# A nanobody against an anti-sigma factor antagonist

The target is an anti-sigma factor antagonist from Phycisphaerales.

Target sequence: MSNAPTITALPDGVLIAIAGDIDYSCTTALRGSIREELDKKPQRMIIDLQNVPYMDSSGVAVLVEALQAQTKGKRKLAVCCLQDKVKGIFEIARLDMVFKIFNSVDEAKEA

Starting nanobody, numbered sequentially rather than by an antibody scheme: EVQLVESGGGVVQPGGSLRLSCVASRIDFSSSLMAWYRQTPGNQRDWLATIFSEGVAAYADSVKGRFTVSRDNAKNTVYLQMNSLRPEDTALYYCRDSSRGYWGQGTLVTVSS

The predicted pose of the binder on its target:
């Protein structure tokens, strides 16, 4: 079970750090936490996955919903620090074609 | 053996609509990541959309706003609704079980006056 995400303010947005596996057991709570931040209409949102070793389809759906919300408002979303298993799911689903993906939080901040 | 069977292709005028279907057999459809691709002669297959088990979908820029993917888990079927079709949408359209790497045979869509 993952812990509640860590929310860090940025000068122009928000950094959301998630820890632990993301699966059906936690996606309702995670979706709510991310929705609270989306409702603030940040100019950018960075989702840090460095401490997420596994993600299933329900977890990916939460991230896609966040991307859709930011894109609808012409705002940015980035994802960073994918571990190998999570990177595999992104590649299989072709999310590499739609997400801005970075190897570090610092790189995501400079984009 | 796993089978994916596309249908619904045909000839349509520019601006028209078509709905493609893909029926999956002998797979655990409810857990599968399903996708649509298309291919023109001499080119690689182009990714169009992925639909997740919950029904959330991601789209390539080339088709967003015009194409909608959906799924009916009770019928083991994924759909591609194509609106505002253009001549450049002419292609062989493939369904894919992206989780397992299986492809259907394709269904031909021709958009011409």
């Amino acid at each position: 079970m993952s812990n509640a995400p860590t929310i860090t303010a940025l000068p122009d947005g928000v950094l959301i750090a998630i820890a632990g596996d993301i699966d059906y057991s936690c996606t309702t709570a995670l979706r709510g936490s991310i929705r609270e931040e989306l409702d603030k209409k940040p100019q950018r949102m960075i989702i840090d996955l460095q401490n997420v070793p596994y993600m299933d389809s329900s977890g990916v759906a939460v991230l896609v919903e966040a991307l859709q919300a930011q894109t609808k408002g012409k705002r940015k979303l980035a994802v960073c620090c994918l571990q190998d298993k999570v990177k595999g799911i992104f590649e299989i689903a072709r999310l590499d074609m739609v997400f801005k993906i970075f190897n570090s939080v610092d790189e995501a901040k400079e984009a | 053996e796993v089978q994916l069977v596309e249908s619904g292709g045909g000839v349509v005028q520019p601006g028209g609509s078509l709905r493609l279907s893909c029926v999956a057999s002998r797979i655990d459809f409810s857990s599968s990541l399903m996708a649509w691709y298309r291919q023109t002669p001499g080119n690689q297959r182009d990714w169009l959309a992925t639909i997740f088990s919950e029904g959330v979908a991601a789209y390539a820029d080339s088709v967003k706003g015009r194409f909608t993917v959906s799924r009916d888990n009770a019928k083991n079927t994924v759909y591609l609704q194509m609106n505002s079709l253009r001549p450049e949408d002419t292609a062989l359209y493939y369904c894919r079980d992206s989780s397992r790497g299986y492809w259907g045979q394709g269904t031909l869509v021709t958009v011409s006056s």

All structures and binding outcomes here come from prediction, and none has been measured.

## CDR3 and the CDR2 contact with target Q68

Step 1. The short version for S99T: likely no change in binding. Binder S99, in CDR3, only grazes target I92, and threonine does the same. The added methyl group finds no new contact, and the starting sequence remains the working design.

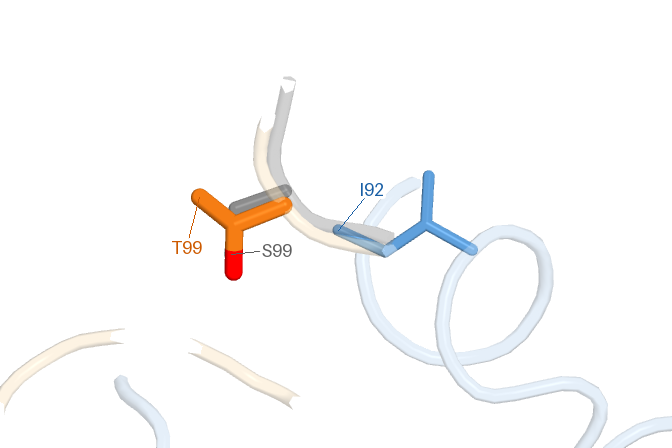
S99T beside target I92, with the old side chain in gray, the new one in orange and the target in blue. Each close-up shows one of several predicted models, with close polar atoms joined by dashes; some don't hold up in repeat predictions, and the text doesn't count them.

Step 2. The model estimates that A57H greatly diminishes binding. Binder A57, in CDR2, hydrogen-bonds to target Q68 through its backbone. With histidine there, the complex cannot be modelled reliably. A backbone bond needs no large side chain, and the ring may simply not fit where this bond holds it. A57 stays.

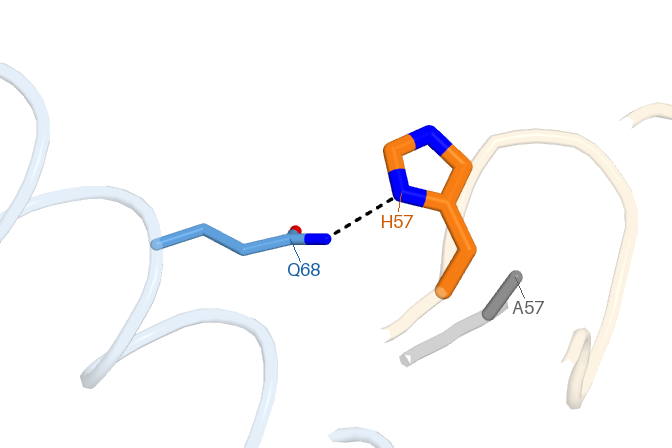
A57H, shown with target Q68.

Step 3. After S98T, the binder is expected to lose affinity relative to the working design. Binder S98, in CDR3, brushes target I92. Threonine makes fuller contact with it, but binder T50 in CDR2 stops packing against target A93. The local gain seems to cost more elsewhere, and serine is retained.

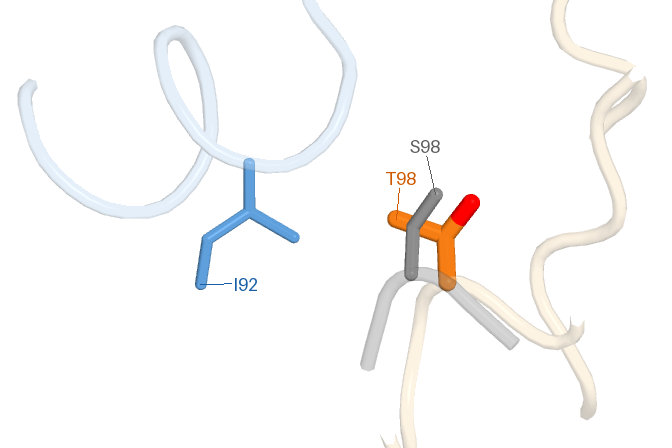
S98T, shown with target I92.

Step 4. Within the binder, A57Y sharply decreases predicted affinity for the target. Where alanine allows the backbone bond to target Q68, tyrosine leaves no dependable binding arrangement. Two different rings now give the same result, which suggests that this position has little room. The mutation is dropped.

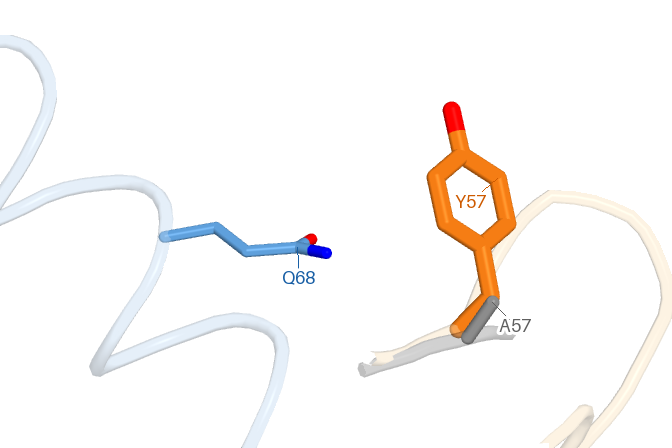
A57Y, shown with target Q68.

## CDR1 and CDR3 around target I92

Step 5. The effect of L33I on predicted target engagement is an improvement over the working design. Binder L33, in CDR1, makes glancing contact with target S57, I92 and A93. Isoleucine touches just as lightly, but reaches I89 instead of I92. Moving the branch closer to the backbone may suit this nonpolar helix surface, although such faint contacts do not fully explain the gain. L33I enters the working design.

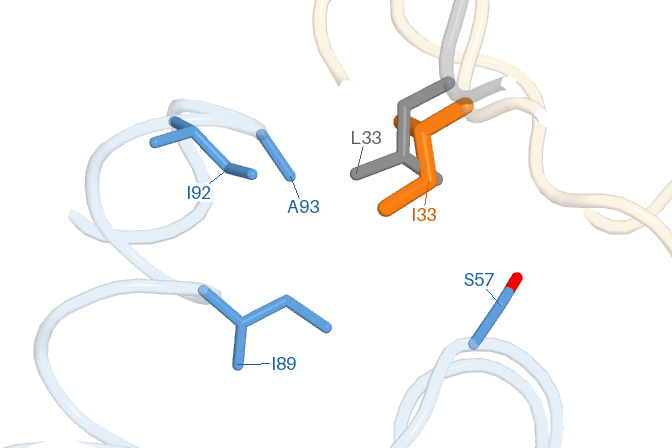
L33I among target S57, I89, I92 and A93.

Step 6. With S98M, the binder's modelled hold on the target is much looser. Serine sits at the edge of target I92, whereas the methionine variant cannot be placed on the target with confidence. A nonpolar side chain is a chemically reasonable partner for isoleucine, but this one may be too long for the space. Binder S98 stays.

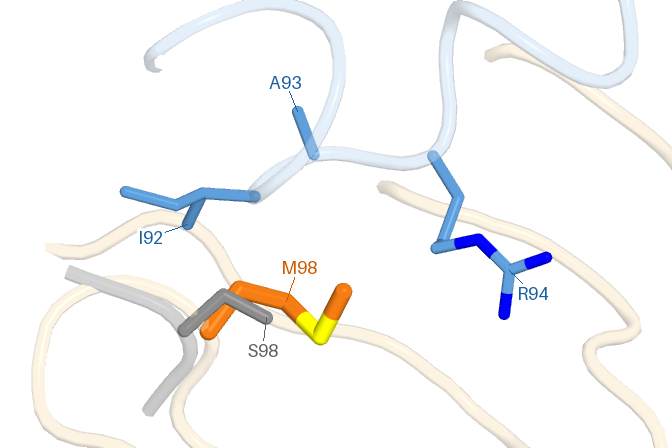
S98M, shown with target I92, A93 and R94.

## CDR2 along the target helix from S57 to V64

Step 7. The short version for S53V: likely worse binding. Binder S53 hydrogen-bonds to target S57 through both its backbone and its side chain. Valine keeps the backbone bond and replaces the hydroxyl's bond with packing against the same residue. For valine, that exchange apparently does not pay, perhaps because its branched shape sits poorly in the loop. It is not carried forward.

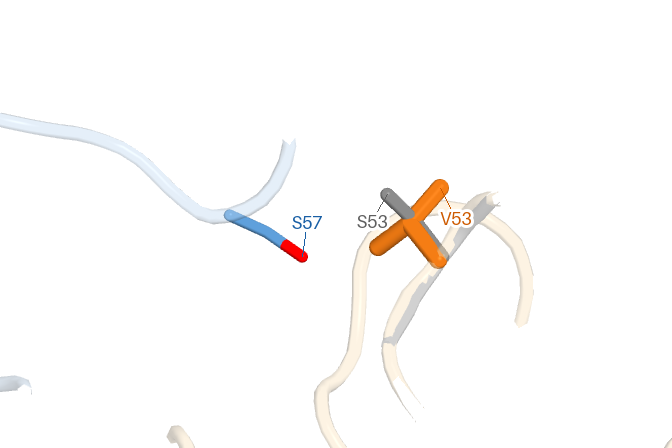
S53V, shown with target S57.

Step 8. The model estimates that F52V diminishes binding. Binder F52 lies against a nonpolar patch formed by target V60, V64, A93 and L95. The smaller valine contacts target S57, V60 and A61 instead, and its neighbours adjust. Binder I33 gains packing with target A93, and binder A58 with target V98. However, binder S53 loses both hydrogen bonds to target S57, and binder E54 no longer packs against target S58. These losses plausibly outweigh the gains in this sequence, and F52 stays.

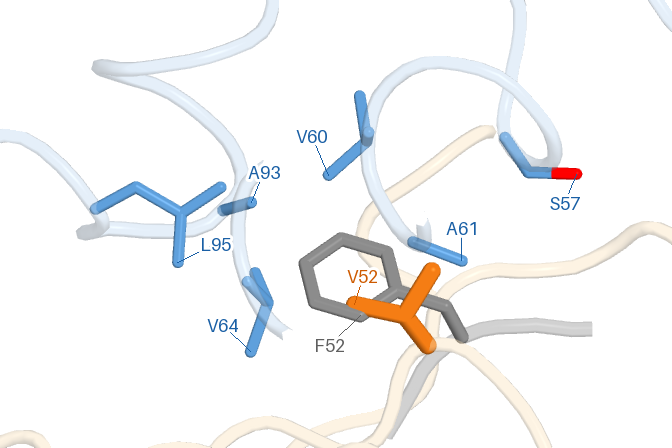
F52V among target S57, V60, A61, V64, A93 and L95.

Step 9. After F52Y, the binder is expected to show a large loss in affinity. Tyrosine adds only a hydroxyl to the ring, yet no reliable complex emerges. The phenylalanine's partners, target V60, V64, A93 and L95, have no side chains that could hydrogen-bond to it, so the extra group may be both crowded and unsatisfied. The working design is unchanged.

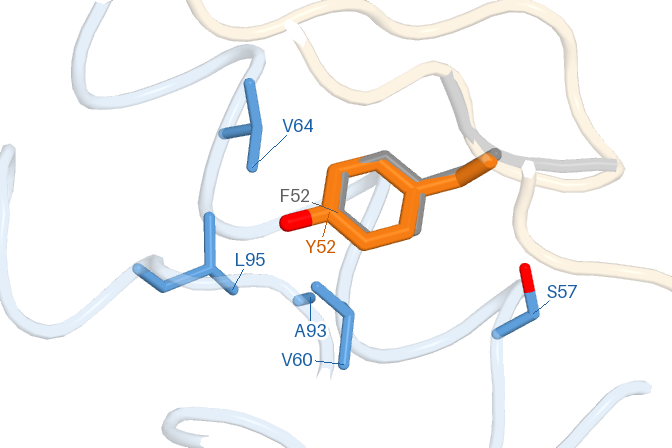
F52Y laid onto the working design's pose, with target S57, V60, V64, A93 and L95.

## The nonpolar surface from target I92 to V98

Step 10. Within the binder, S98V leaves predicted affinity about the same. Valine turns serine's light touch on target I92 into real packing, while binder E54 loses its packing with target S58. Valine is close in shape to threonine, so size alone cannot explain the loss in step 3. One difference is that binder T50 keeps its packing with target A93 here. With no net gain, serine stays.

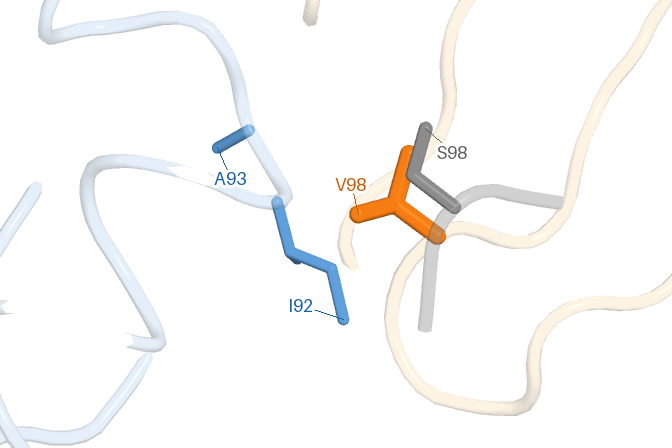
S98V, shown with target I92 and A93.

Step 11. F52K leaves predicted target engagement far below that of the working design. The ring that meets target V60, V64, A93 and L95 is gone, and the prediction settles on no trustworthy placement. A likely reason is the cost of stripping water from a charged amine among nonpolar side chains. Lysine is set aside.

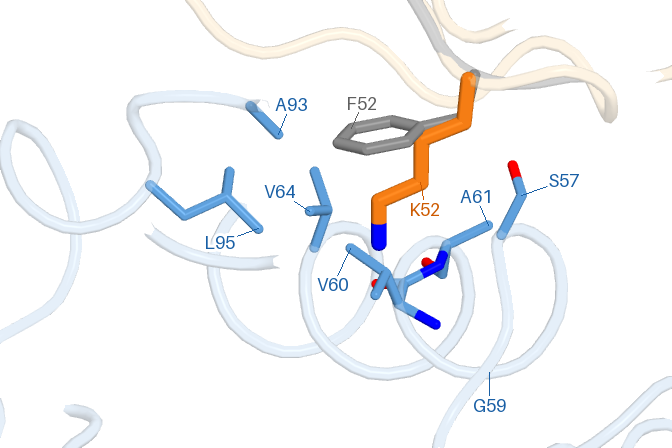
F52K laid onto the working design's pose, with target residues including V60, A61, V64, A93 and L95.

Step 12. The mutation is A58M, and the computed hold on the target is much looser. Binder A58, in CDR2, only skims target V64, L95 and V98. Methionine packs against all three, but binder T50 loses its packing with target A93, and binder F52 with target L95. The longer side chain appears to make its contacts by displacing its neighbours. Alanine is retained.

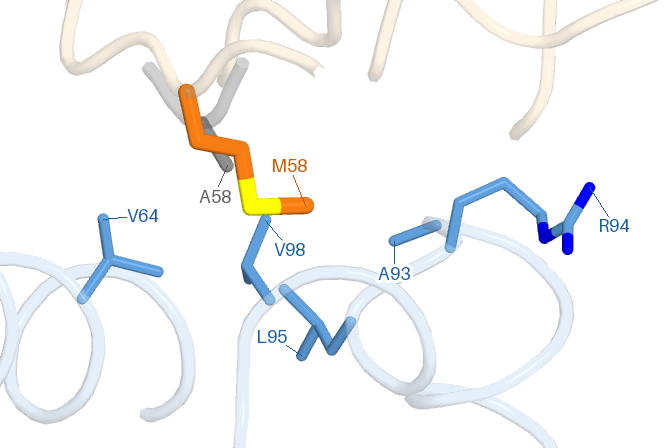
A58M among target V64, A93, R94, L95 and V98.

## The CDR2 turn and the strands beside it

Step 13. The short version for E54T: likely no change in binding. Binder E54 rests against target S58 and hydrogen-bonds to its backbone. Threonine gives up that bond but packs against both target S58 and A61. The exchange looks even, suggesting that a negative charge is not essential here. E54 stays.

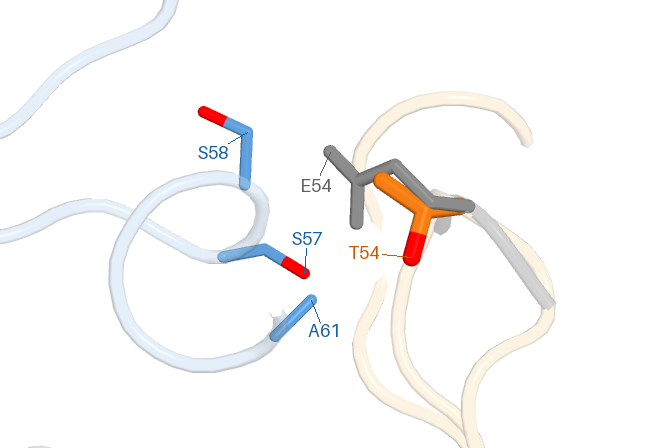
E54T, shown with target S57, S58 and A61.

Step 14. The model estimates that S53P boosts binding. Both of the serine's hydrogen bonds to target S57 disappear, and the proline ring packs against that residue instead. Contacts alone do not explain the gain, since valine also packs there in step 7 and fares worse. Proline restricts the backbone, so it may hold the turn in a shape that suits the target. The working design now carries L33I/S53P.

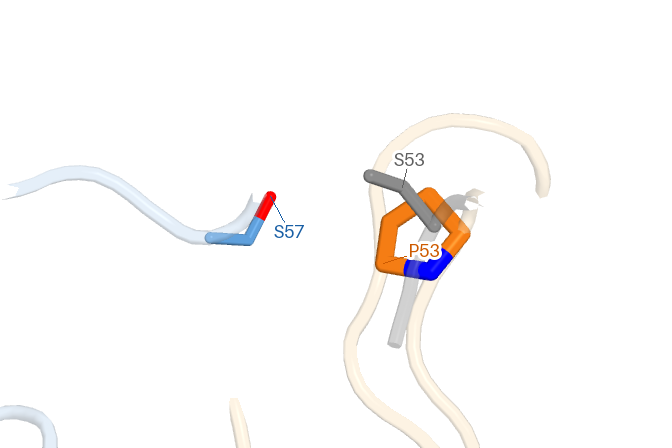
S53P, shown with target S57.

Step 15. After V56L, the binder is expected to lose much of its affinity relative to the working design. Binder V56 fits against target A61, V64 and E65 on one face of a helix. Leucine keeps the first two contacts but loses E65, and binder E54 loses its packing with target S58. Both side chains are nonpolar, so the compact shape of valine is probably what matters. V56 stays.

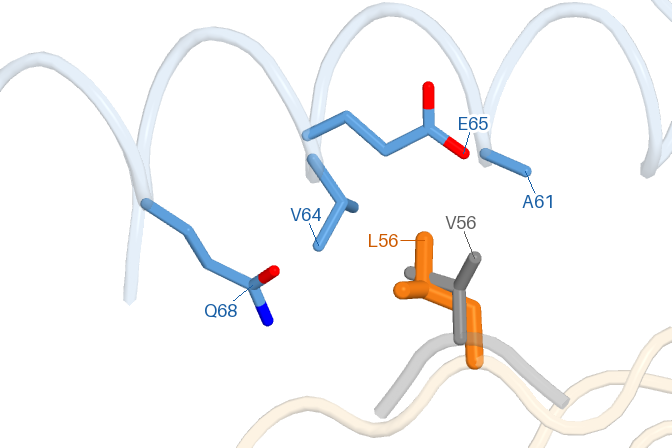
V56L among target A61, V64, E65 and Q68.

Step 16. Within the binder, E54D decreases predicted affinity. Glutamate packs against target S58, while the shorter aspartate loses that contact and has its negative charge near target E65. Repulsion with no packing to offset it is a plausible cause, and would fit the tolerance of neutral threonine in step 13. Glutamate is retained.

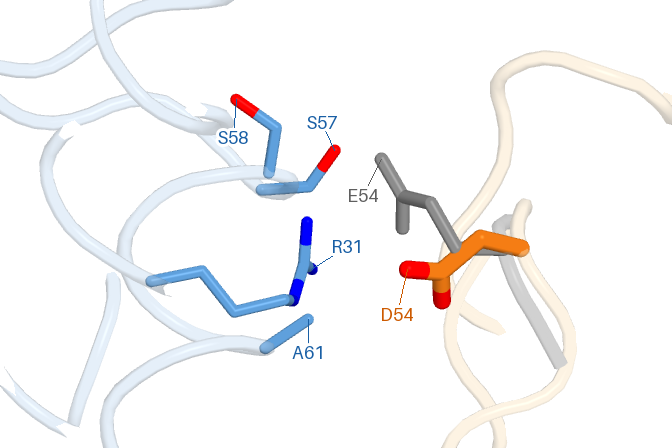
E54D, shown with target R31, S57, S58 and A61.

Step 17. The effect of F52V on predicted target engagement, now on the L33I/S53P background, is an improvement. Valine contacts target V60 and A61, giving up the ring's reach to V64, A93 and L95. In return, binder I33 packs against target A93 and binder S98 against target I92.

The only sequence difference from step 8 is S53P. There, F52V costs binder S53 its hydrogen bonds to target S57. Here, proline has no such bonds to lose, and binder E54 keeps its packing with target S58. The smaller side chain may therefore let CDR1 and CDR3 settle closer without the earlier penalty. F52V enters the working design.

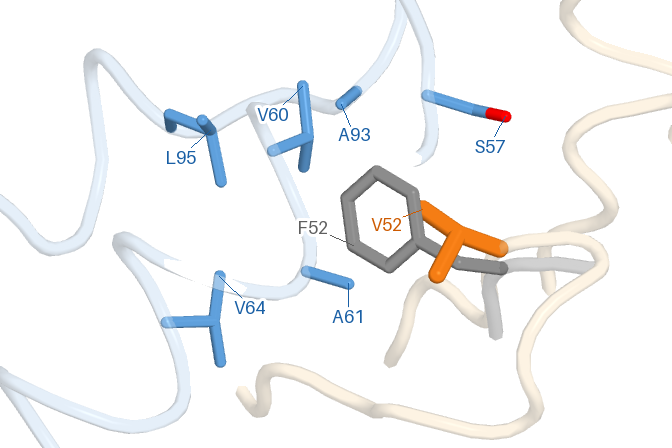
F52V among target S57, V60, A61, V64, A93 and L95.

Step 18. With Y59F, the modelled hold on the target is neither tighter nor looser. Binder Y59, in CDR2, is only just within reach of target V98, as is phenylalanine. The hydroxyl appears to contribute little to the interface, and tyrosine stays.

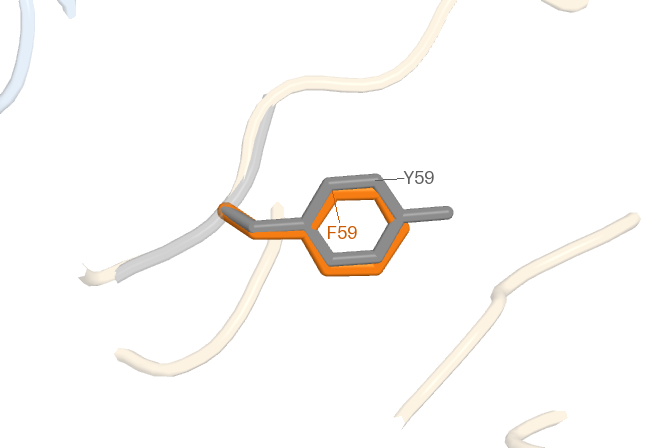
Y59F, with no target residue near enough to be drawn.

## The interface as a whole

The best design carries L33I/F52V/S53P. It is predicted to bind far better than the starting nanobody, and its interface is modelled with confidence.

Final sequence: EVQLVESGGGVVQPGGSLRLSCVASRIDFSSSIMAWYRQTPGNQRDWLATIVPEGVAAYADSVKGRFTVSRDNAKNTVYLQMNSLRPEDTALYYCRDSSRGYWGQGTLVTVSS

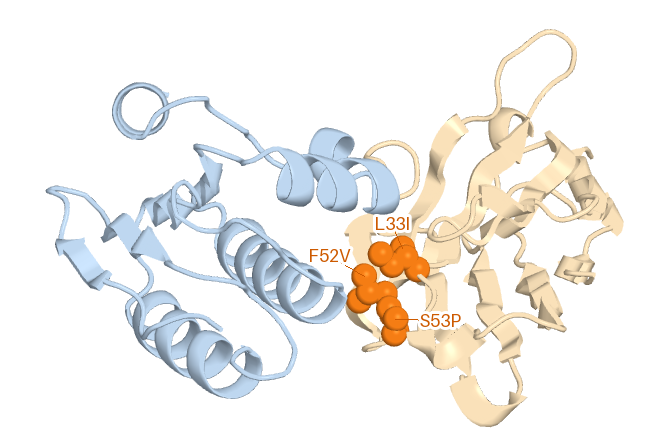
The final complex, with the target in pale blue, the binder in pale orange and the side chains of L33I/F52V/S53P as orange spheres.

The predictions favor a compact CDR2 along the target helix from S57 to Q68. Binder P53 rests on target S57, binder V52 on target V60 and A61, and binder V56 on target A61, V64 and E65. Valine at binder position 52 is favored with proline at 53, whereas phenylalanine does better beside serine. Binder E54 hydrogen-bonds to target S57 and the backbone of target S58, though threonine does about as well where tried. Binder A57 supplies a backbone bond to target Q68 and seems best kept small.

On the neighbouring, largely nonpolar surface, the predictions favor isoleucine at binder position 33, which spans target S57, I89 and A93. Serine or valine suits binder position 98, next to target I92. Binder T50 packs against target A93 and hydrogen-bonds to its backbone, while the binder's framework W47 covers target R94, M97 and V98. Neither is mutated in these steps, so their alternatives are unknown.

In the binder, the predictions disfavor bulky rings at 57, methionine at 58 or 98, threonine at 98, leucine at 56, valine at 53, aspartate at 54, and tyrosine or lysine at 52. Conservative mutations at the peripheral positions 59 and 99 make little difference. Overall, they favor reshaping or trimming side chains over adding bulk, with each mutation judged by what it does to its neighbours' contacts as well as its own.